# Designing a minibinder against a nuclear transport factor 2 family protein

The starting design is a 94-residue minibinder that lays its first two strands along strands of its target, a nuclear transport factor 2 family protein from Acinetobacter johnsonii. Every structure and change in binding described here comes from computation, with nothing measured in the lab.

Target sequence, possibly one domain of the protein: MTLTDIATYFSTGQFSRIQQYFSETITWEIVGEQPLSGFDQVLKHCQSIEHYFTTVTHEFHIQAIHQTGHHVIVQGEAQFHDTQQTSRILLVMSILLTI

Starting binder: RVRPVSQAPGRRRGVFLPAQRLELADGLELVRHRVRVREPRDVTARLFIDEDDDEIGFFVVYDEDGEVLAELEVPASHLLLEPDDELEFTFPRR

Predicted starting complex, target first:
Amino acid sequence: MTLTDIATYFSTGQFSRIQQYFSETITWEIVGEQPLSGFDQVLKHCQSIEHYFTTVTHEFHIQAIHQTGHHVIVQGEAQFHDTQQTSRILLVMSILLTI
Amino acid sequence: RVRPVSQAPGRRRGVFLPAQRLELADGLELVRHRVRVREPRDVTARLFIDEDDDEIGFFVVYDEDGEVLAELEVPASHLLLEPDDELEFTFPRR
Repeated sequence: MTLTDIATYFSTGQFSRIQQYFSETITWEIVGEQPLSGFDQVLKHCQSIEHYFTTVTHEFHIQAIHQTGHHVIVQGEAQFHDTQQTSRILLVMSILLTI
Repeated sequence: RVRPVSQAPGRRRGVFLPAQRLELADGLELVRHRVRVREPRDVTARLFIDEDDDEIGFFVVYDEDGEVLAELEVPASHLLLEPDDELEFTFPRR
């Protein structure tokens, strides 16, 4: 599995495909919120997200992937459709392998 | 440390969602920035490092007319850029 694959799966909410990288020391910091720590907390959050995706019509478009050495940047857009509105969310995700 | 950054008053066409940072196994790190926009046309983003402080980065989003929809000051480490580099992305109309 390449860095590009990992970035793509994370960007598209396919968390089960990258669970091998969810260690007991995993952390997920969300700025302004209490961080998630450890495999169980992160897995529960991922499952929550996956459940939400079953309740709304959504689309993910990966527009570009930039790779230089051990750095990958994913440029993409998500669109979510509910009964009240369509949300357009632009995303940039960076993935780095350190050693 | 990164503090939450509020949007300037009157710039409600784009709003940054809370940034996310994950530390994964095997030395992998992910950082994700997302911005919700109400612009139906093409949108351009620029990512760059401050000329005077290499610990500070910027994520700025523009409409087709060059008007700023949203901007965010972030730690430079979130952008994974060399100090003299910048990235520019265009998000096509949907």

Backbone hydrogen bonds pair the binder's first strand with the target around T27 to V31, and its second strand with target R88 to L96. Binder L22, L24, L28 and L30 meet a hydrophobic patch that includes target F10, Y21 and W28. The binder's last strand rests near target Q75, and its loop around E39 lies beside target R88.

Each round mutates the reference, meaning the best binder so far, and is compared with it.

## The loops and paired strands

What does P4->H + E39->I + L80->M + L87->K do to the starting design? The variant is expected to be a much weaker binder, and it cannot be placed reliably on the target. In the reference, binder P4 makes no lasting contact, E39 bonds through its backbone to target R88, L80 touches target S94 and L96, and L87 touches target I73. Losing an acid near arginine or putting a charge against isoleucine could each hurt, but their effects cannot be separated.

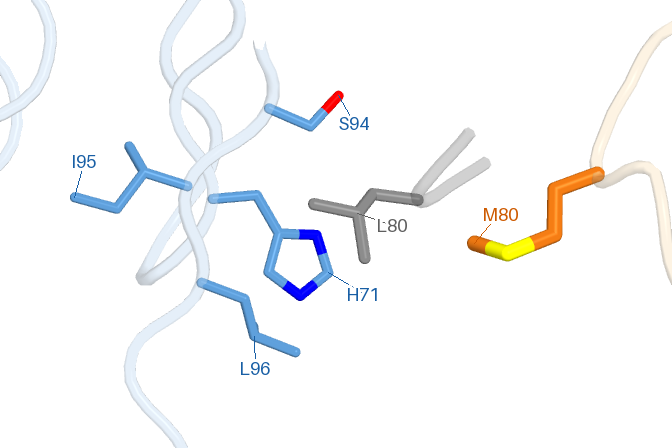
Binder L80->M near target H71, S94, I95 and L96, with the variant laid onto the earlier pose, the old side chain gray, the new one orange and target residues blue. Here and below, any dashes link polar atoms that lie close in one sampled model; the description keeps to bonds found in a majority of the models.

How does R21->Y + E23->I + R32->Q + R94->H fare? The calculation strongly disfavors it and finds no dependable pose. Binder R21 and E23 ordinarily pair by backbone with target E29 and T27. Binder R32 lies against target F10 and M93, and R94 against target H61, E77 and Q79. Shortening those two arginines may give up useful reach, though no single cause is established.

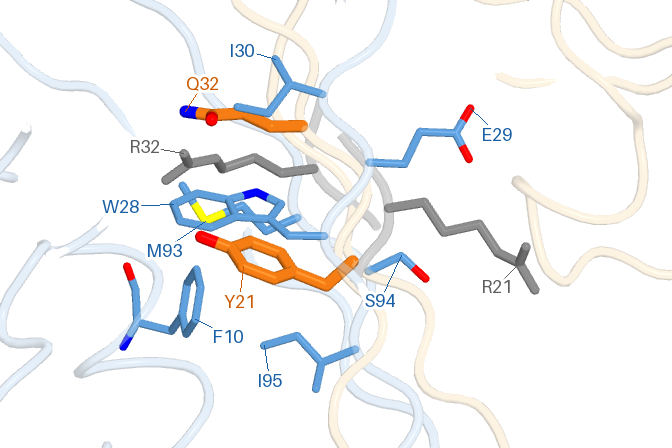
Binder R32->Q and R21->Y, with target F10, W28, E29 and M93.

What about Q20->E + L28->I + R32->Q + F91->L? This combination is predicted to bind far more weakly, again without a settled pose. Binder Q20 normally hydrogen bonds to target W28, L28 touches target Y21 and L97, and F91 covers target Q75, G76 and L90. Glutamate resembles glutamine in shape but brings a charge and cannot donate a hydrogen bond. R32->Q recurs here, but its companions prevent a verdict on it.

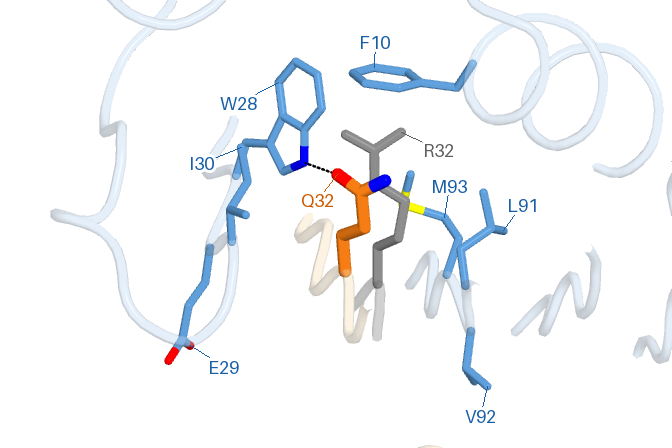
Binder R32->Q among target F10, W28, L91 and M93.

Where does P18->E + L24->K + L30->Q + R34->H lead? It is heavily disfavored by the calculation, which leaves its position uncertain. In the reference, binder P18 only grazes the target, and R34 rests on target I89 and L91. Binder L24 meets target Y21, F22 and I26, while L30 meets target F10, M93 and I95. Putting polar groups in place of both leucines plausibly spoils these hydrophobic contacts.

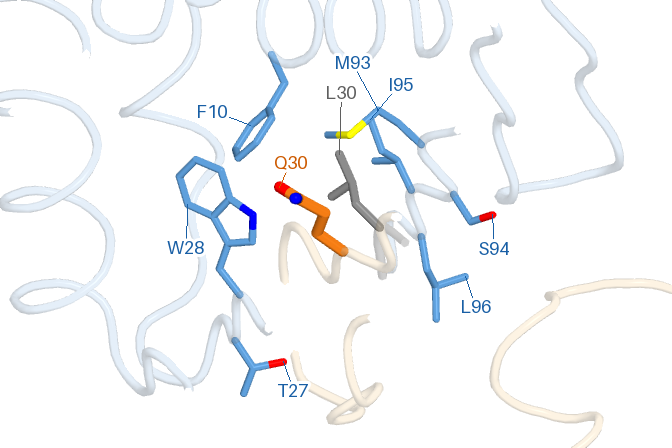
Binder L30->Q beside target F10, W28, M93 and I95.

What happens with L22->I alone? Predicted binding is about the same, so the starting design remains the reference. Isoleucine touches target F10 and W28 as leucine does, suggesting that these rings accept either shape. Elsewhere, binder G27 loses one of its bonds to target T98, and binder R36 leaves target I89.

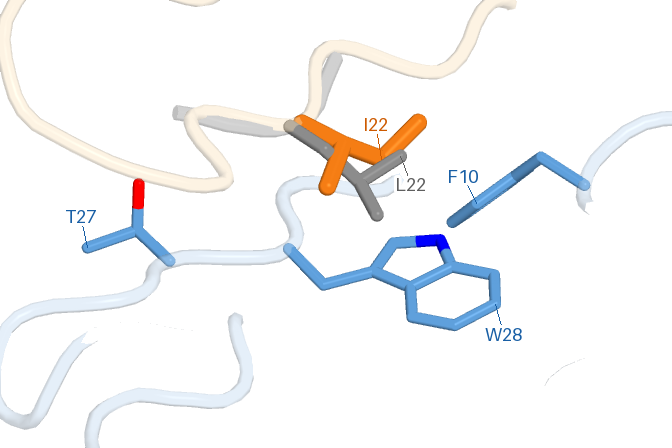
Binder L22->I with target F10, T27 and W28.

How does the complex respond to H33->F? The calculation has no real preference, and the mutation is not kept. Either residue pairs with target V92 through the backbone alone, which probably leaves the new ring little to contribute. Binder R36 gains contact with target S87, while binder L17 loses target I89.

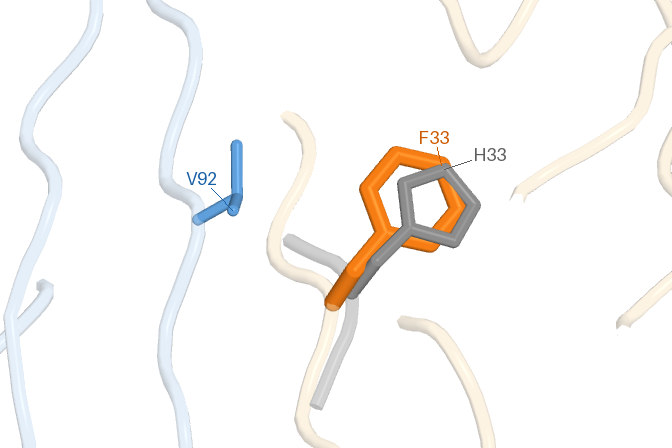
Binder H33->F beside target V92.

What follows from R21->T + A25->R + G27->A + E39->D? The variant is expected to be a far weaker binder, and it adopts a different pose. Binder position 21 abandons target E29 and only brushes target T98 and I99. Position 25 trades target Y21 for target T27, L96 and T98. Position 27 moves from target T98 to target F10 and T27 through E29, and position 39 loses target R88. Glycine permits backbone angles that alanine resists, so an altered turn is one possible cause of this rearranged pairing.

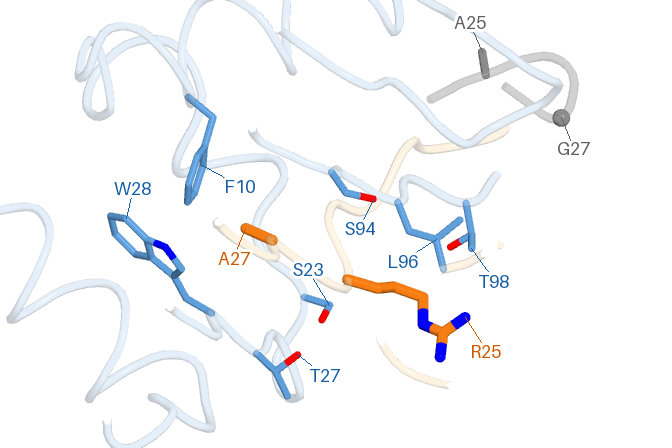
Binder G27->A and A25->R near target F10, T27, W28, L96 and T98, with the old binder laid onto the new pose.

## Around target Q75 and R88, and along the strands

What does F91->Y bring to the binder's last strand? It is predicted to bind about as tightly as the reference, which stays in place. Tyrosine preserves the contacts with target Q75, G76, R88 and L90, reaches target Q63, and hydrogen bonds to the backbone of target L91. The new bond may merely repay the cost of taking the hydroxyl out of water.

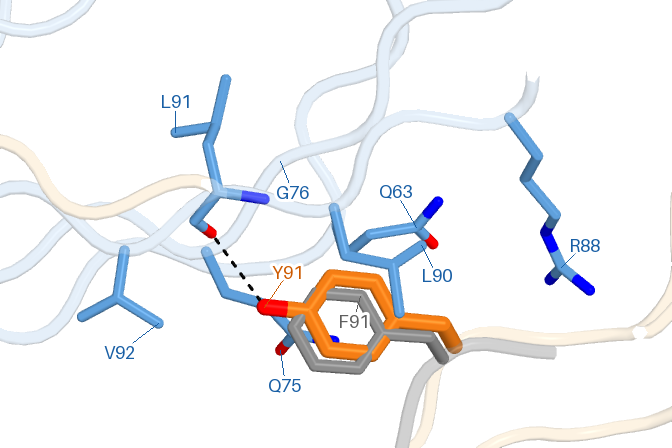
Binder F91->Y among target Q63, Q75, G76, L90 and L91.

How does Q20->K + E39->Y + F89->H + T90->D turn out? The calculation strongly disfavors it and gives no trustworthy placement. The mutations replace binder Q20's bond partner for target W28, remove the acid near target R88, and make the ring at binder 89 more polar where it meets target I73 and V92. Binder T90, whose backbone bonds to target Q75, also becomes charged. Any of these could contribute.

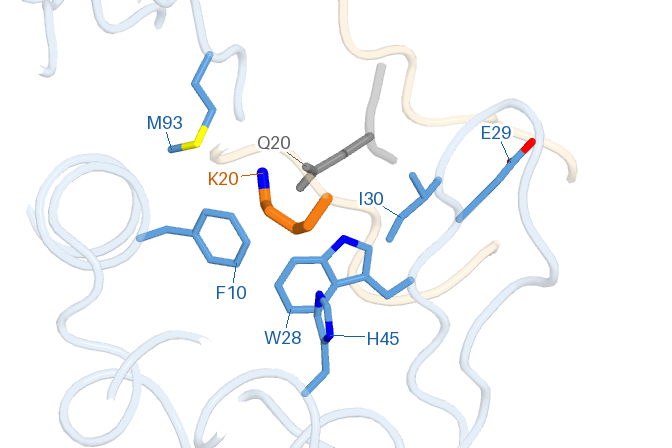
Binder Q20->K near target F10, W28, E29 and I30, with the variant laid onto the earlier pose.

What is the effect of R21->K + E29->V + H33->Y + E39->D? Expected binding is essentially unchanged, and the set is not carried forward. The four binder positions keep their backbone bonds to target E29, L96, V92 and R88, respectively, and binder R36 picks up target S87. Contacts made through the backbone seem to leave some freedom in the side chain. E39->D is tolerated here, so it is unlikely to explain the earlier change of pose by itself.

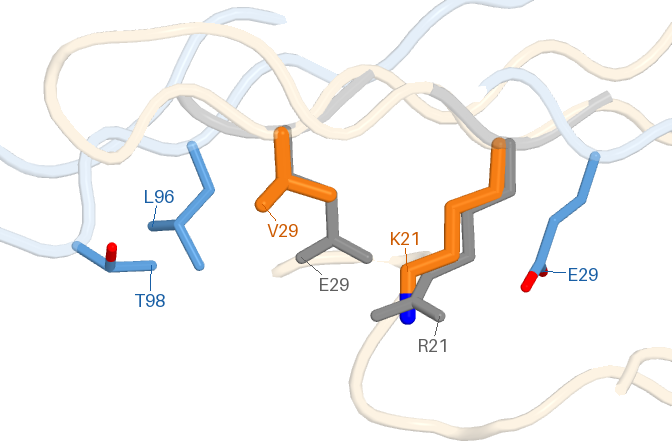
Binder E29->V and R21->K with target E29, L96 and T98.

What comes of V37->K? This variant is predicted to bind more weakly. Lysine retains valine's contacts with target R88 and L90, but brings a positive charge close to that arginine, as binder R94 now does too. Binder E39 and R41 lose their backbone bonds to target R88, and binder V35 loses target L90. Charge repulsion is the likely explanation.

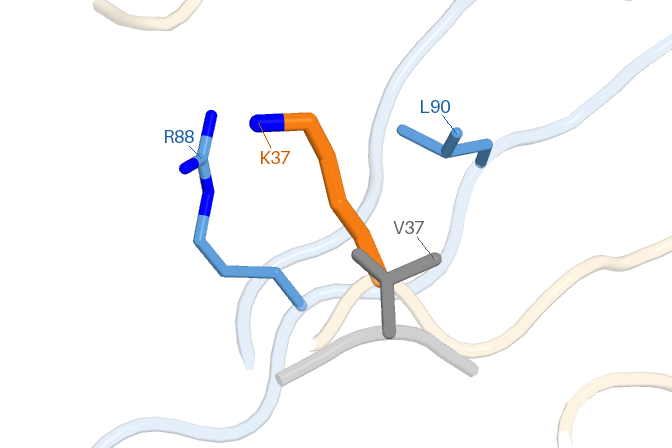
Binder V37->K beside target R88 and L90.

And F91->L, this time by itself? It is expected to be a weaker binder. Leucine keeps target G76, R88 and L90 and gains Q63 and E77, but gives up Q75. Neighboring binder T90 also loses its backbone bond to target Q75, amid other shifts nearby. Since tyrosine is tolerated here, a flat aromatic ring seems to support this part of the interface better than a branched chain.

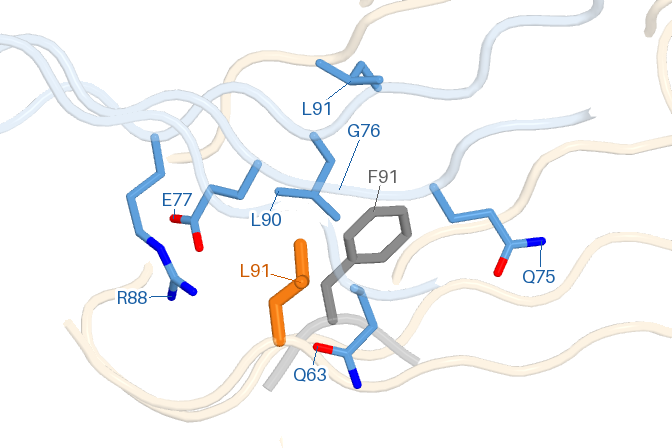
Binder F91->L among target Q63, Q75, G76, E77 and L90.

How does P4->F + R21->V + L24->M + V31->N compare? Predicted binding is much weaker, and no reliable pose emerges. In the reference, binder P4 has no steady partner, R21 and V31 pair with target E29 and S94, and L24 sits by target Y21 and F22. Asparagine favors strands less than valine does, which might loosen the pairing, but the old contacts do not single out a cause.

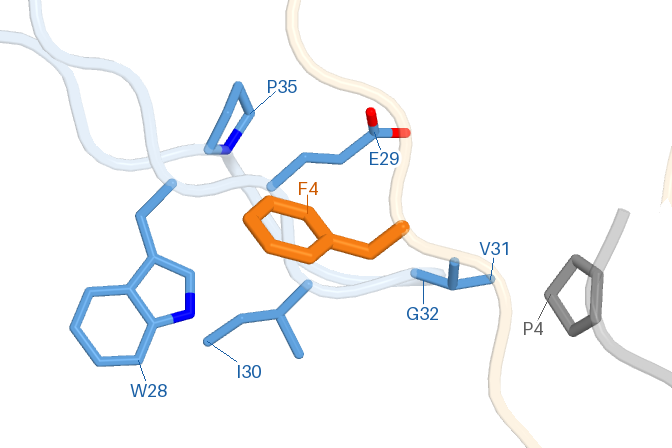
Binder P4->F near target W28, E29, I30 and V31, with the variant laid onto the earlier pose.

What does E39->R do alone? It is sharply disfavored by the calculation, and the binder no longer has a well-defined position. Binder E39 bonds to target R88 only through its backbone, yet its side chain evidently matters. An acid may complement the arginine or steady the binder's own loop. That fits the tolerance for aspartate in one set and the poor showing of the sets with isoleucine or tyrosine here.

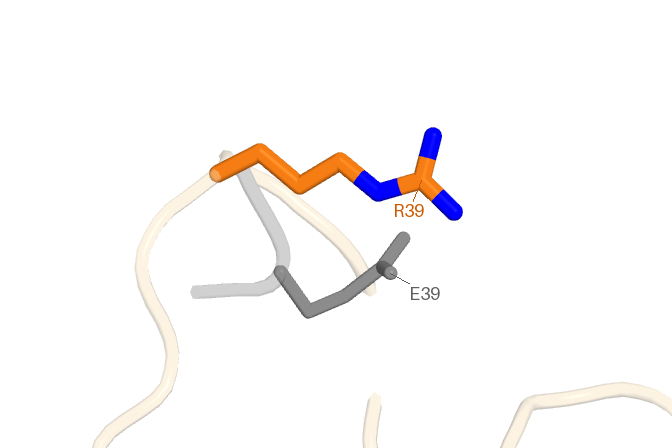
Binder E39->R, with no target residue close enough to be drawn.

## The patch around target F10

What does L30->M change? The variant is predicted to bind more tightly and becomes the reference. Methionine touches target F10, M93 and I95, just as leucine does, so the contacts alone do not explain the gain. Its flexible, unbranched chain may fit better while staying hydrophobic, unlike the glutamine tried earlier.

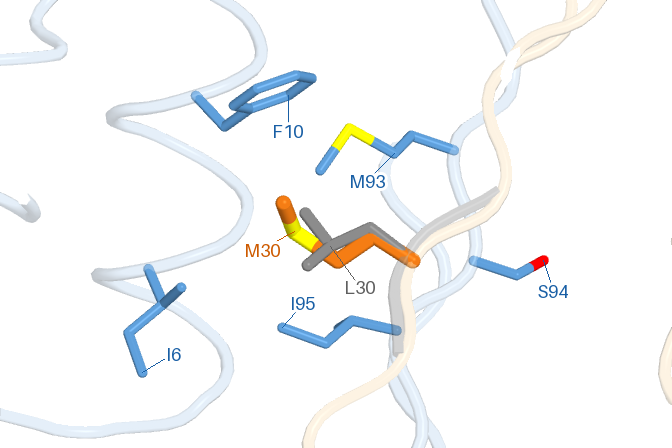
Binder L30->M among target I6, F10, M93 and I95.

With M30 in place, how does P18->R + L22->I + E29->V + A45->I fare? It is favored by the calculation, and all four mutations enter the reference. Where binder P18 made only glancing contact, R18 rests on target I30 and forms a salt bridge with target E33. Binder I22 adds target I26 to F10 and W28, V29 keeps its backbone pairing with target L96, and I45 just reaches target V92. Binder M30 shifts from target M93 toward A7.

The salt bridge is an appealing explanation, since L22->I alone and the earlier set containing E29->V made little difference. Still, no variant isolates it, so the credit belongs to the group.

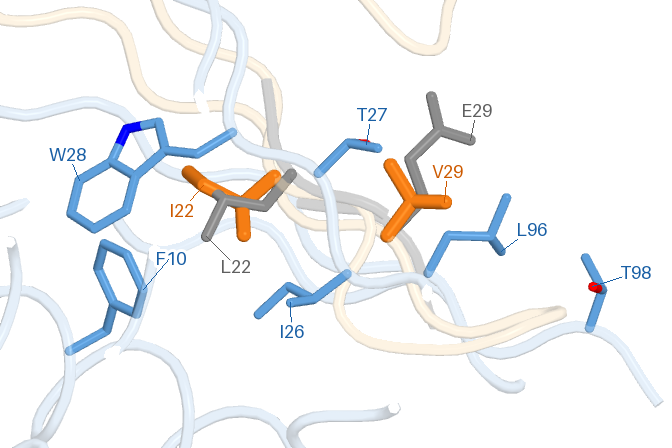
Binder L22->I and E29->V with target F10, I26, W28 and L96.

What does A19->M + Q20->L + I22->V + V31->K make of this reference? The result is expected to be a much weaker binder and is set aside. Binder M19 keeps its contacts with target V31, and V22 still touches target F10, I26 and W28. Binder L20 reaches target F10 but loses target I30 and the hydrogen bond to W28. Binder K31 remains paired with target S94 without valine's close packing. The lost hydrogen bond may matter, since every set that replaces Q20 fares badly, though it is never replaced alone.

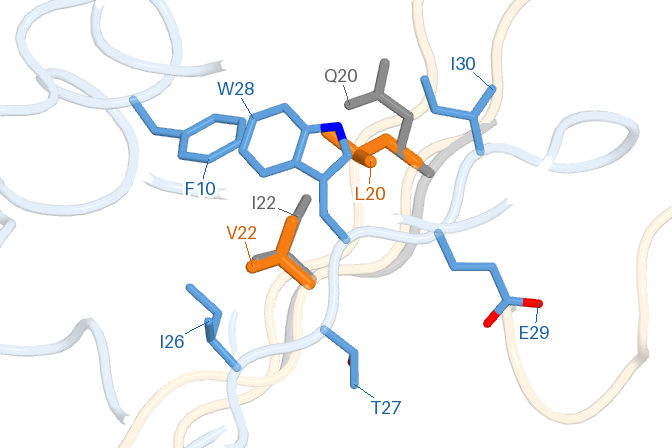
Binder I22->V and Q20->L near target F10, I26, W28 and I30.

## What this target wants

The best design carries P18->R + L22->I + E29->V + L30->M + A45->I. It is predicted to bind far more tightly than the start, with a confidently modelled interface.

Final binder: RVRPVSQAPGRRRGVFLRAQRIELADGLVMVRHRVRVREPRDVTIRLFIDEDDDEIGFFVVYDEDGEVLAELEVPASHLLLEPDDELEFTFPRR

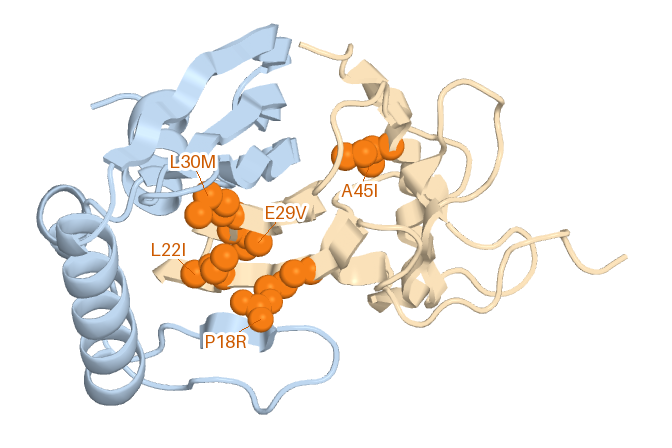
The final complex, with the target pale blue, the binder pale orange and side chains that differ from the start as orange spheres.

The predictions favor a binder that keeps both strands paired with the target and covers the patch around target F10, Y21 and W28 with hydrophobic side chains. That means methionine at binder 30, leucine or isoleucine at 22, and the retained leucines at 24 and 28. They also favor an aromatic ring at binder 91 by target Q75 and, near target R88, an acid at binder 39 and valine over lysine at 37.

With less certainty, because these positions change only in groups, they favor binder R18 facing target E33, Q20 bonding to target W28, R32 over target F10, and G27 in the turn. Binder 29 and 33, which pair through their backbones, accept some variety.

The predictions argue against adding positive charge beside target R88 or giving up the ring at binder 91. More tentatively, they warn against putting polar side chains into the hydrophobic patch or altering the turn between the paired strands.